Nanobody design against an ATP synthase delta/epsilon domain protein

The target was an ATP synthase F1 complex delta/epsilon subunit N-terminal domain-containing protein from the Microgenomates group.

Target sequence: MDTLQVRIVSPKGEVFKGEATAVSSRNSVGNFDILPQHANFVTLVRSEKIVVRLISGKAVEFKYDLAIVHAGLGKVDIYTDVPEEMTAK

Starting nanobody, numbered sequentially along the chain: QVQLVESGGGLVQAGGSLRLSCAASGYTSSIWMVGWFRQAPGKEREGVAAMIIPGDVTLYADSVKGRFTISRDKGKNTVYLQMDSLKPEDTATYYCAARLSGYKTSKFNQWGQGTQVTVSS

This is the structural model for those sequences.
């Protein structure tokens, strides 16, 4: 079973690290799912739940005012505490 | 603390190129994110490009994608904005800004004083 390595990082350090089967959220375009074998992908997520589905089948939820989600190479890195001056692009 | 100094602005004809530099000094290991912003007279300041320093993750405004490139030189504590295929609407004062680690608020904590870019037709 292909998996994702998920990391959530704040300016103070790593908030979460785990192995997952999917990461789901919503950006300015709409809902998205990140699965293993995904293409490179960078997006902003504003005030929307970020759902990490663990390999156990359990889902863990995170929510931030503004976060950057970077997917690639079997990894999903999520950077929190993005300044408000960064508008959706 | 951290100080940011922009350089490289000037007057250029449409279709031309400029490279802006943002030199950081002081406690530069605290820099978590660098952004480039611009403001034209009578307009709101807007984000142009940004880099998350861990991992060198880059982001661009739709209006500059494919024309502008953010990069950095780790050895010189300098972030660059390469601006190609410049248009008159790119005319603005350009600012670099840094989000520093250790601050609780999610804001750019340091700003440069700006450098003027003028694109003539």
């Amino acid at each position: 079973m292909d998996t994702l390595q998920v990391r959530i990082v704040s300016p103070k350090g790593e908030v979460f690290k785990g192995e997952a089967t999917a990461v789901s959220s919503r950006n300015s375009v709409g809902n998205f799912d990140i699965l293993p074998q995904h293409a490179n992908f960078v997006t902003l997520v504003r005030s929307e739940k970020i759902v990490v589905r663990l390999i156990s089948g359990k889902a863990v939820e995170f929510k931030y005012d503004l976060a950057i989600v970077h997917a690639g190479l079997g990894k999903v890195d999520i950077y929190t505490d993005v300044p408000e001056e960064m508008t959706a692009k | 603390q951290v100080q940011l100094v922009e350089s490289g602005g000037g007057l250029v004809q449409a279709g031309g190129s400029l490279r802006l530099s943002c030199a950081a000094s002081g406690y530069t290991s605290s820099i978590w994110m660098v952004g480039w912003f611009r403001q034209a007279p009578g307009k709101e300041r807007e984000g142009v490009a940004a880099m998350i320093i861990p991992g060198d993750v880059t982001l661009y405004a739709d209006s500059v994608k494919g024309r502008f490139t953010i990069s950095r030189d780790k050895g010189k504590n300098t972030v660059y904005l390469q601006m190609d295929s410049l248009k008159p609407e790119d005319t603005a004062t350009y600012y670099c800004a840094a989000r520093l680690s250790g601050y609780k608020t999610s804001k750019f904590n340091q700003w440069g004083q700006g450098t003027q870019v003028t694109v003539s037709s």

All structures and binding outcomes here were predicted by modelling, and none was measured.

The first step was V57N/R99N, and predicted binding came out far weaker than for the starting design, which served as the reference. In that design, CDR2 residue V57 lay against target V42, H70 and Y79, and CDR3 residue R99 against target P83. The variant could not be placed reliably. A polar amide may have suited the largely nonpolar patch at 57 poorly, but the two mutations were not separated.

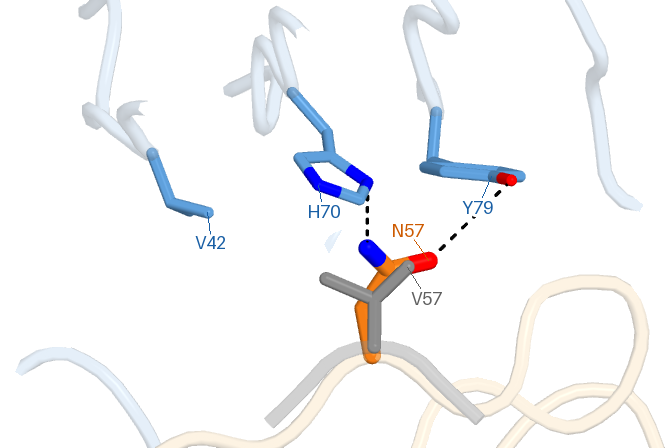
V57N beside target V42, H70 and Y79, with the old side chain in gray, the new one in orange and target residues in blue. Throughout, dashed lines are the polar contacts of just the one model drawn; some don't hold up in repeat predictions, and the text doesn't count them.

Carrying L59E/F108L, the binder was predicted to attach much less firmly. L59 in CDR2 had covered target V42 and I68, while F108 in CDR3 had rested on target P83, E85 and M86, with a backbone hydrogen bond to E85. No dependable pose emerged. Placing a carboxylate against two hydrophobic side chains was a plausible cost, though F108L may have contributed.

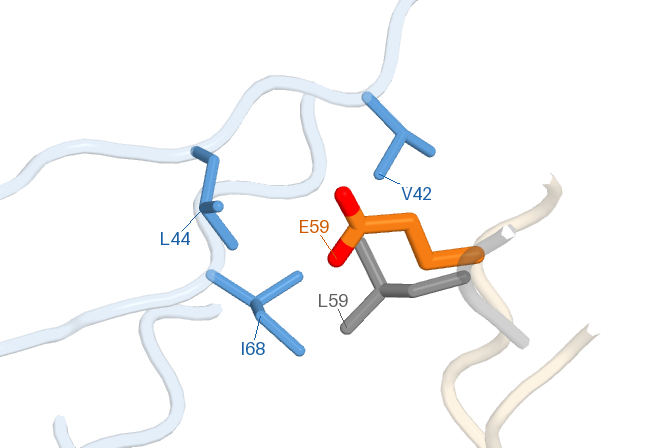
L59E with target V42, L44 and I68.

When V57I/S106D was made, predicted recognition of the target deteriorated sharply. S106 in CDR3 had touched target D81 and formed a backbone-to-backbone hydrogen bond with target E84, so an aspartate there may have been repelled by those acids. Isoleucine might also have crowded the site that V57 filled. Without a trustworthy pose, neither idea could be checked.

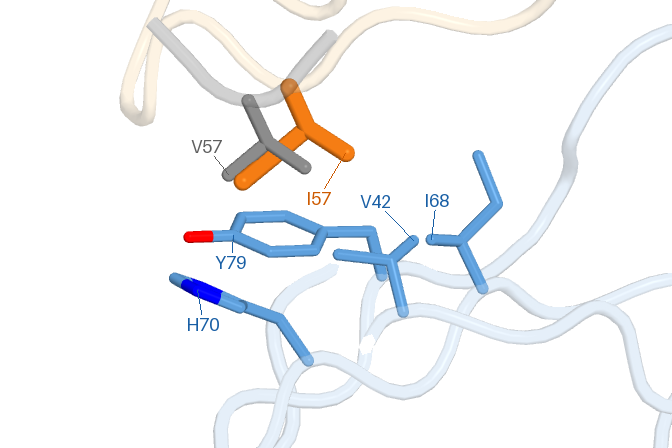
V57I with target V42, I68, H70 and Y79.

The V57L/N109D variant was expected to bind less tightly than the reference. L57 kept target H70 and Y79 but lost V42, as did the binder's L59, and S106 let go of target D81 and E84. Position 109 in CDR3 had no stable contact before or after. Leucine's different branching may have fitted less well, although the added charge could also have mattered.

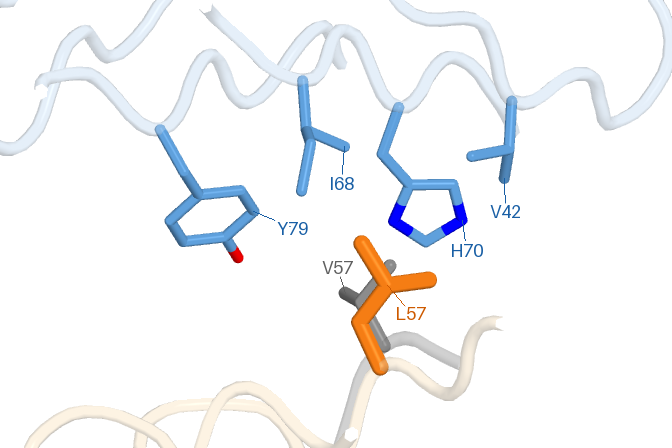
V57L with target V42, I68, H70 and Y79.

The modelled complex with the P54S/F108L variant was looser than the reference complex. Position 54 in CDR2 only grazed target Y79 as either residue. L108 still lay against target P83, E85 and M86, and framework residue F37 gained M86, but the backbone hydrogen bonds from 108 to target E85 and from S106 to target E84 disappeared. Losing proline's rigidity was another possible cost. Since F108L gave a pose here, L59E looked the likelier cause of the larger drop in the second step.

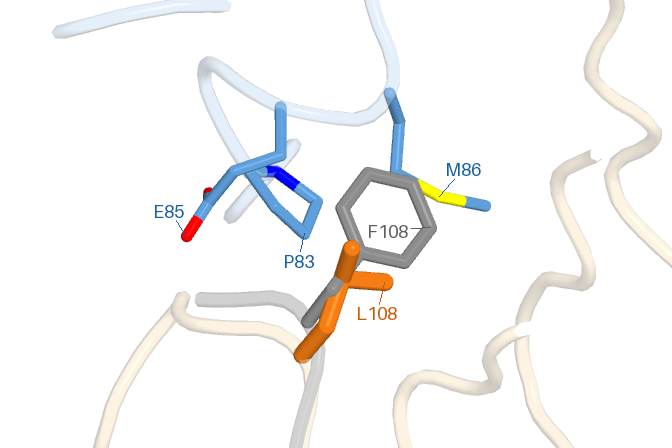
F108L with target P83, E85 and M86.

With F108R, predicted binding came out stronger, and this variant became the reference. The arginine made no lasting contact with the target, giving up everything phenylalanine had held, and the pose shifted. Binder R99 formed a salt bridge with target E85, F37 reached target M86, and L59 traded target V42 for T87, while S106 lost its contacts. The benefit therefore seemed indirect, perhaps arising from a better seating against the target's acidic C-terminal loop. Neither the ring at 108 nor the S106 hydrogen bond appeared indispensable.

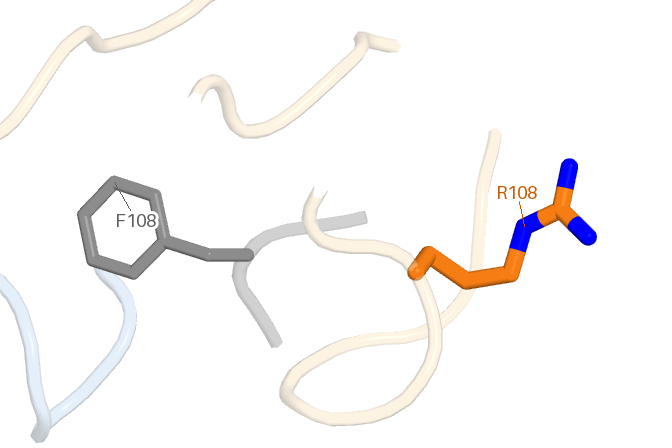
F108R, with the old binder laid onto the new pose and no target residue close enough to be drawn.

Carrying V57Y, the binder was predicted to attach far less firmly, and no reliable pose was found. As a single mutation, this put the loss squarely on position 57. The space among target V42, H70 and Y79 that accommodated valine was probably too tight for an aromatic ring.

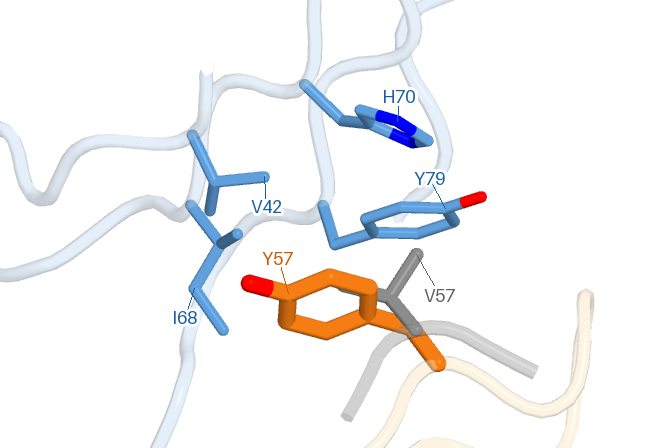
V57Y with target V42, I68, H70 and Y79.

Once W32F/S101T was introduced, modelled recognition deteriorated greatly. W32 in CDR1 had spanned target V9, S10, P11 and Y79. F32 kept S10 and P11 and picked up V82, but lost V9 and Y79. T101 in CDR3 touched target P11 as serine had, and binder P54 gained a backbone hydrogen bond to target Y79. The smaller ring, with no polar group, may have anchored CDR1 less well, though S101T could have shared the blame.

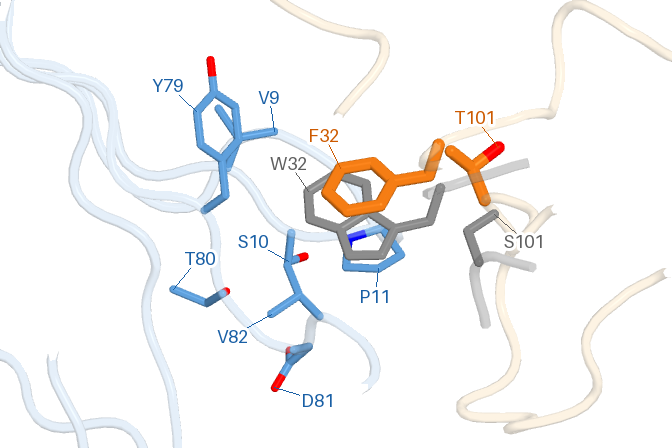
W32F/S101T with target V9, S10, P11, Y79, T80, D81 and V82.

The S106G/N109W variant was expected to bind much less tightly than the reference. S106 no longer had a steady contact, but N109 now hydrogen-bonded to target E85. The variant could not be positioned with confidence. A bulky indole may have disrupted that site, or glycine may have made CDR3 too flexible.

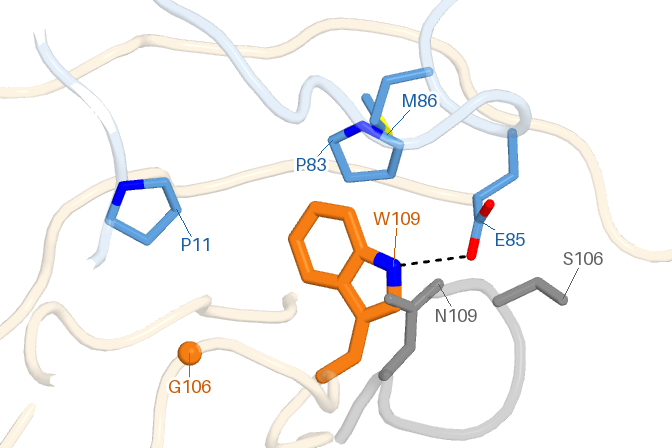
S106G/N109W with target P11, P83, E85 and M86.

The complex with the W32V/A98L variant was predicted to be far weaker than the reference complex, and its pose was uncertain. Valine was probably too small to replace tryptophan across target V9, S10, P11 and Y79. A98 in CDR3 had only brushed target M86, and enlarging it may have added strain.

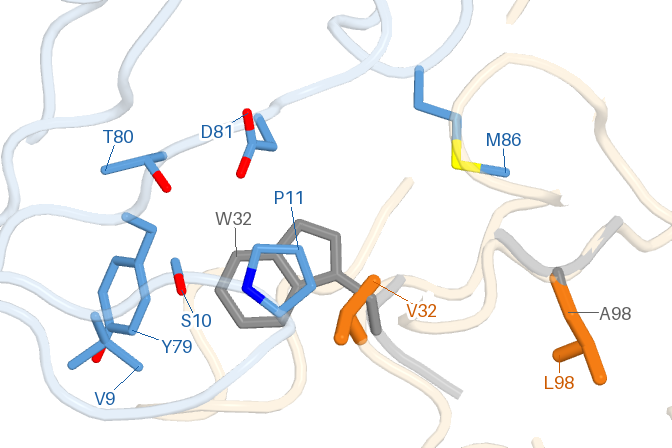
W32V/A98L laid onto the earlier design's pose, with target V9, S10, P11, Y79, T80, D81 and M86.

With W32Y/I52V, computed binding came out stronger, and both mutations were carried into the new reference. Y32 stayed against target S10 and P11 and, in place of tryptophan's nonpolar contacts with V9 and Y79, hydrogen-bonded to the backbone of target V9 and T80. In CDR2, V52 kept target Y79 but lost I68. Binder K104 also came against target K12, a pairing of like charges. A ring whose hydroxyl could link two target segments was an attractive explanation, but its effect was not separated from that of I52V.

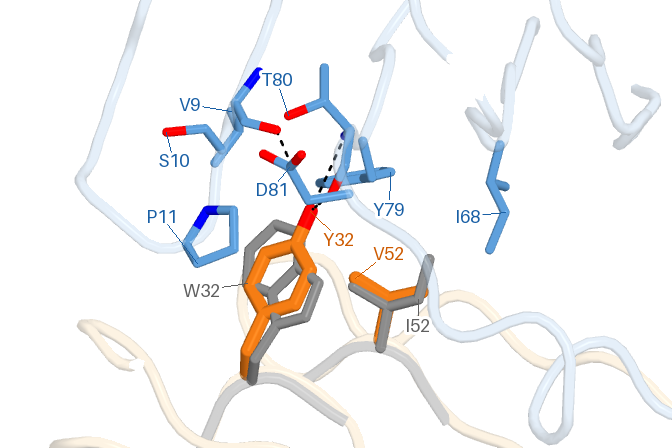
W32Y/I52V with target V9, S10, P11, I68, Y79, T80 and D81.

Carrying G55D/V57L, the binder was predicted to hold the target much less firmly. G55 in CDR2 had scarcely met target Y79. D55 leaned on and hydrogen-bonded to Y79 and formed a salt bridge with target R7, but also sat near the like-charged target D77. L57 again lost target V42. Elsewhere, binder R99 gained a salt bridge with target D81, while A50 lost target M86 and L59 lost target T87. The new polar contacts apparently did not make up for the repulsion and poorer nonpolar fit.

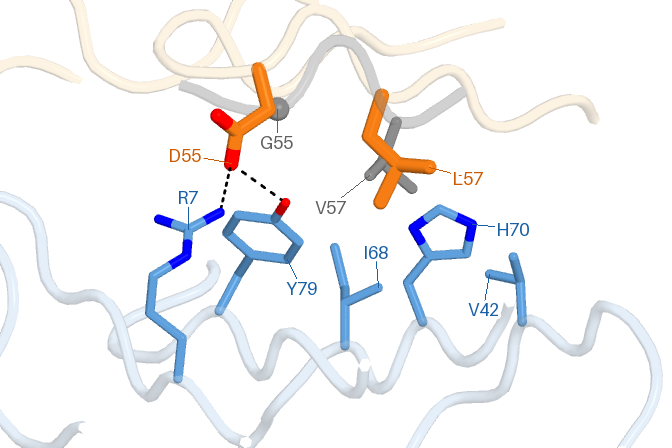
G55D/V57L with target R7, V42, I68, H70 and Y79.

When Y32G/A97G was made, predicted recognition fell steeply, leaving no credible pose. Glycine at 32 removed both the ring that covered target S10 and P11 and the hydroxyl available to the target backbone. That seemed the likelier cause, since A97 in CDR3 had only skimmed target M86, although a second glycine could have loosened the binder itself.

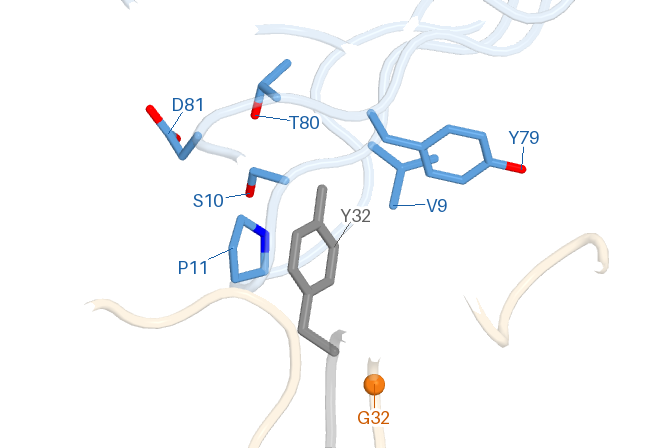
Y32G with target V9, S10, P11, Y79, T80 and D81.

The A98L/S101Y variant was expected to bind far less tightly than the reference. L98 reached target M86 no better than alanine had. S101 had hydrogen-bonded to the backbone of target P11, whereas Y101 merely rested against that residue. Binder P54 gained target Y79, and L59 lost target T87. Both variants that enlarged 101 fared badly, as did both with A98L, suggesting limited room, but neither position was changed alone.

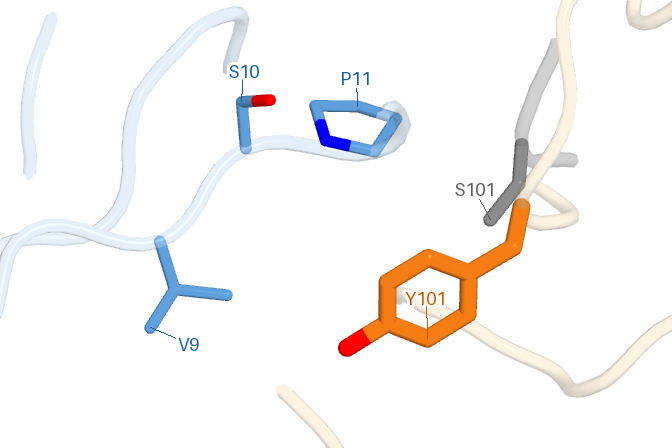
S101Y with target V9, S10 and P11.

The modelled complex with the M33F variant was much weaker than the reference complex. M33 in CDR1 had nestled among target V82, P83 and M86, and phenylalanine kept only P83 and M86. Binder L59, R99 and K104 also lost their contacts with target T87, P83 and K12, respectively. A flexible methionine probably followed the shape of this loop better than a rigid ring.

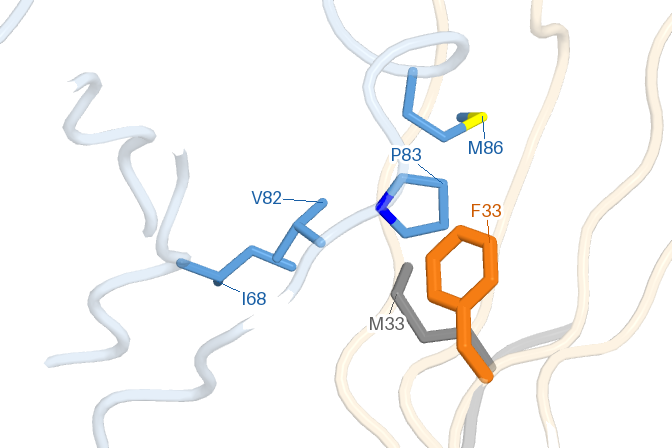
M33F with target I68, V82, P83 and M86.

With N109Y, predicted binding came out weaker than for the reference. Tyrosine preserved the hydrogen bond to target E85 and added contact with target P83 and M86, while binder K104 moved away from target K12. These contacts did not readily explain the decline.

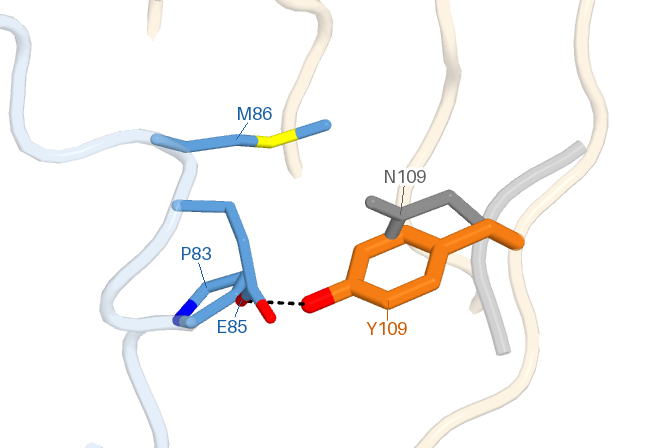
N109Y with target P83, E85 and M86.

Carrying G102K/N109L, the binder was predicted to attach more firmly, and this variant became the reference. L109 gave up the hydrogen bond to target E85 and settled against target P83 and M86. Position 102 in CDR3 stayed marginal, grazing target P11 as glycine and target K12 as lysine. Binder Y32, P54 and R99 gained contact with target T80, V9 and P11, respectively, and K104 left target K12. Tyrosine at 109 had also reached P83 and M86 without benefit, so leucine's smaller aliphatic shape may have mattered, or the gain may have come from G102K.

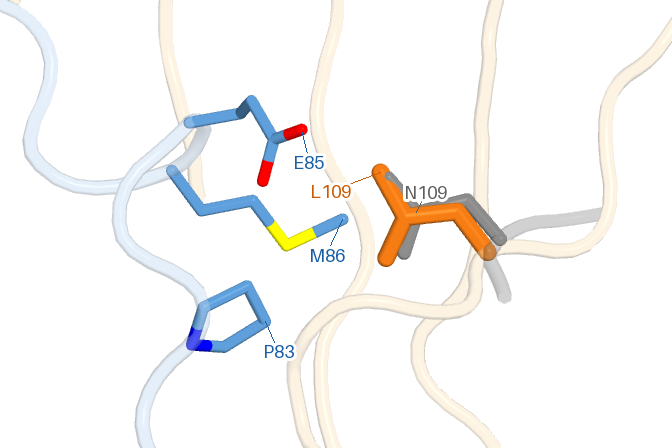
N109L with target P83, E85 and M86.

When G55L/V57S was made, modelled recognition deteriorated markedly. L55 spread over target R7, V9, D77 and Y79, where glycine had hardly made contact. S57 touched and hydrogen-bonded to target Y79 but abandoned V42 and H70. Binder L59 traded target I68 for V42, A50 lost target M86, and P54 lost target V9. As with G55D/V57L, new contacts at 55 may have come at the cost of CDR2's seating.

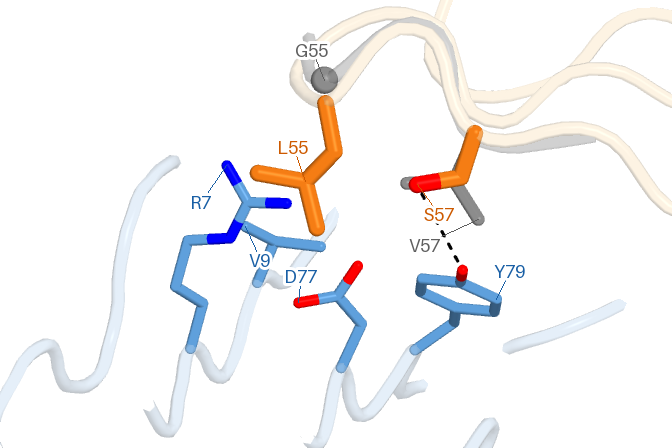
G55L/V57S, with the old binder laid onto the new pose, beside target R7, V9, D77 and Y79.

The Y32L variant was expected to bind much less tightly than the reference. Leucine retained only target P11, losing S10, T80 and the hydrogen bonds to the target backbone. Binder P54, V57 and S101 also lost target V9, Y79 and P11, respectively. This single mutation suggested that tyrosine helped hold the surrounding interface in place.

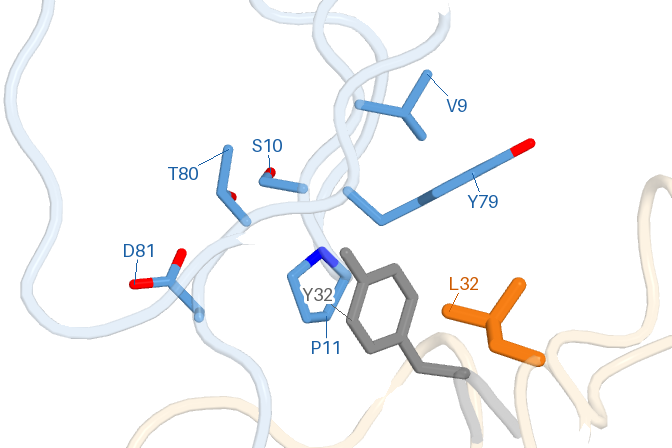
Y32L with target V9, S10, P11, Y79, T80 and D81.

The best design overall carried W32Y/I52V/G102K/F108R/N109L. It had a confidently modelled interface and was predicted to bind far more strongly than the starting nanobody.

Final sequence: QVQLVESGGGLVQAGGSLRLSCAASGYTSSIYMVGWFRQAPGKEREGVAAMVIPGDVTLYADSVKGRFTISRDKGKNTVYLQMDSLKPEDTATYYCAARLSKYKTSKRLQWGQGTQVTVSS

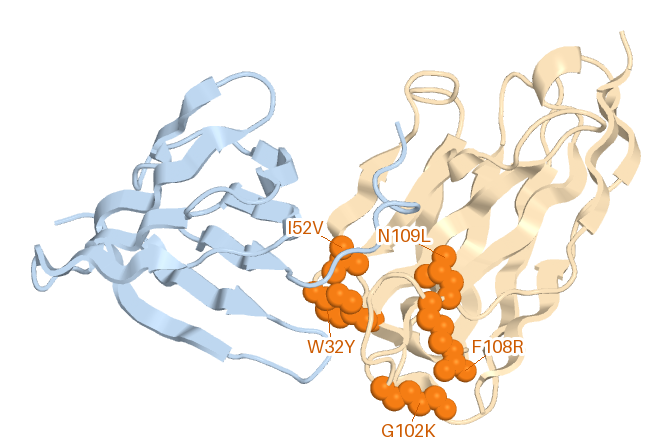
The whole final complex, with the target in pale blue, the binder in pale orange and side chains that differ from the start as orange spheres.

The predictions favored a binder that gripped three parts of this target. Beside target V9, S10, P11 and T80, position 32 did best with an aromatic side chain able to donate a hydrogen bond, ideally tyrosine, supported by a small serine at 101. On the strand surface of target V42, I68, H70 and Y79, the preferred residues were compact and nonpolar, with valine at 52 and 57 and leucine at 59. Target V82, P83 and M86 were best covered by a flexible M33 and an aliphatic L109, with F37 and A50 also meeting M86. R99 contacted both target P11 and the D81 to P83 stretch, and arginine at 108 helped without a steady contact of its own.

The predictions argued most directly against aromatic rings at 33, 57 and 109 and against leucine at 32. Evidence from paired mutations also discouraged other replacements of V57, phenylalanine or small residues at 32, acids at 59 or 106, and larger side chains at 55, 98 or 101. Extra contacts at a mutated position were not in themselves enough to improve predicted binding.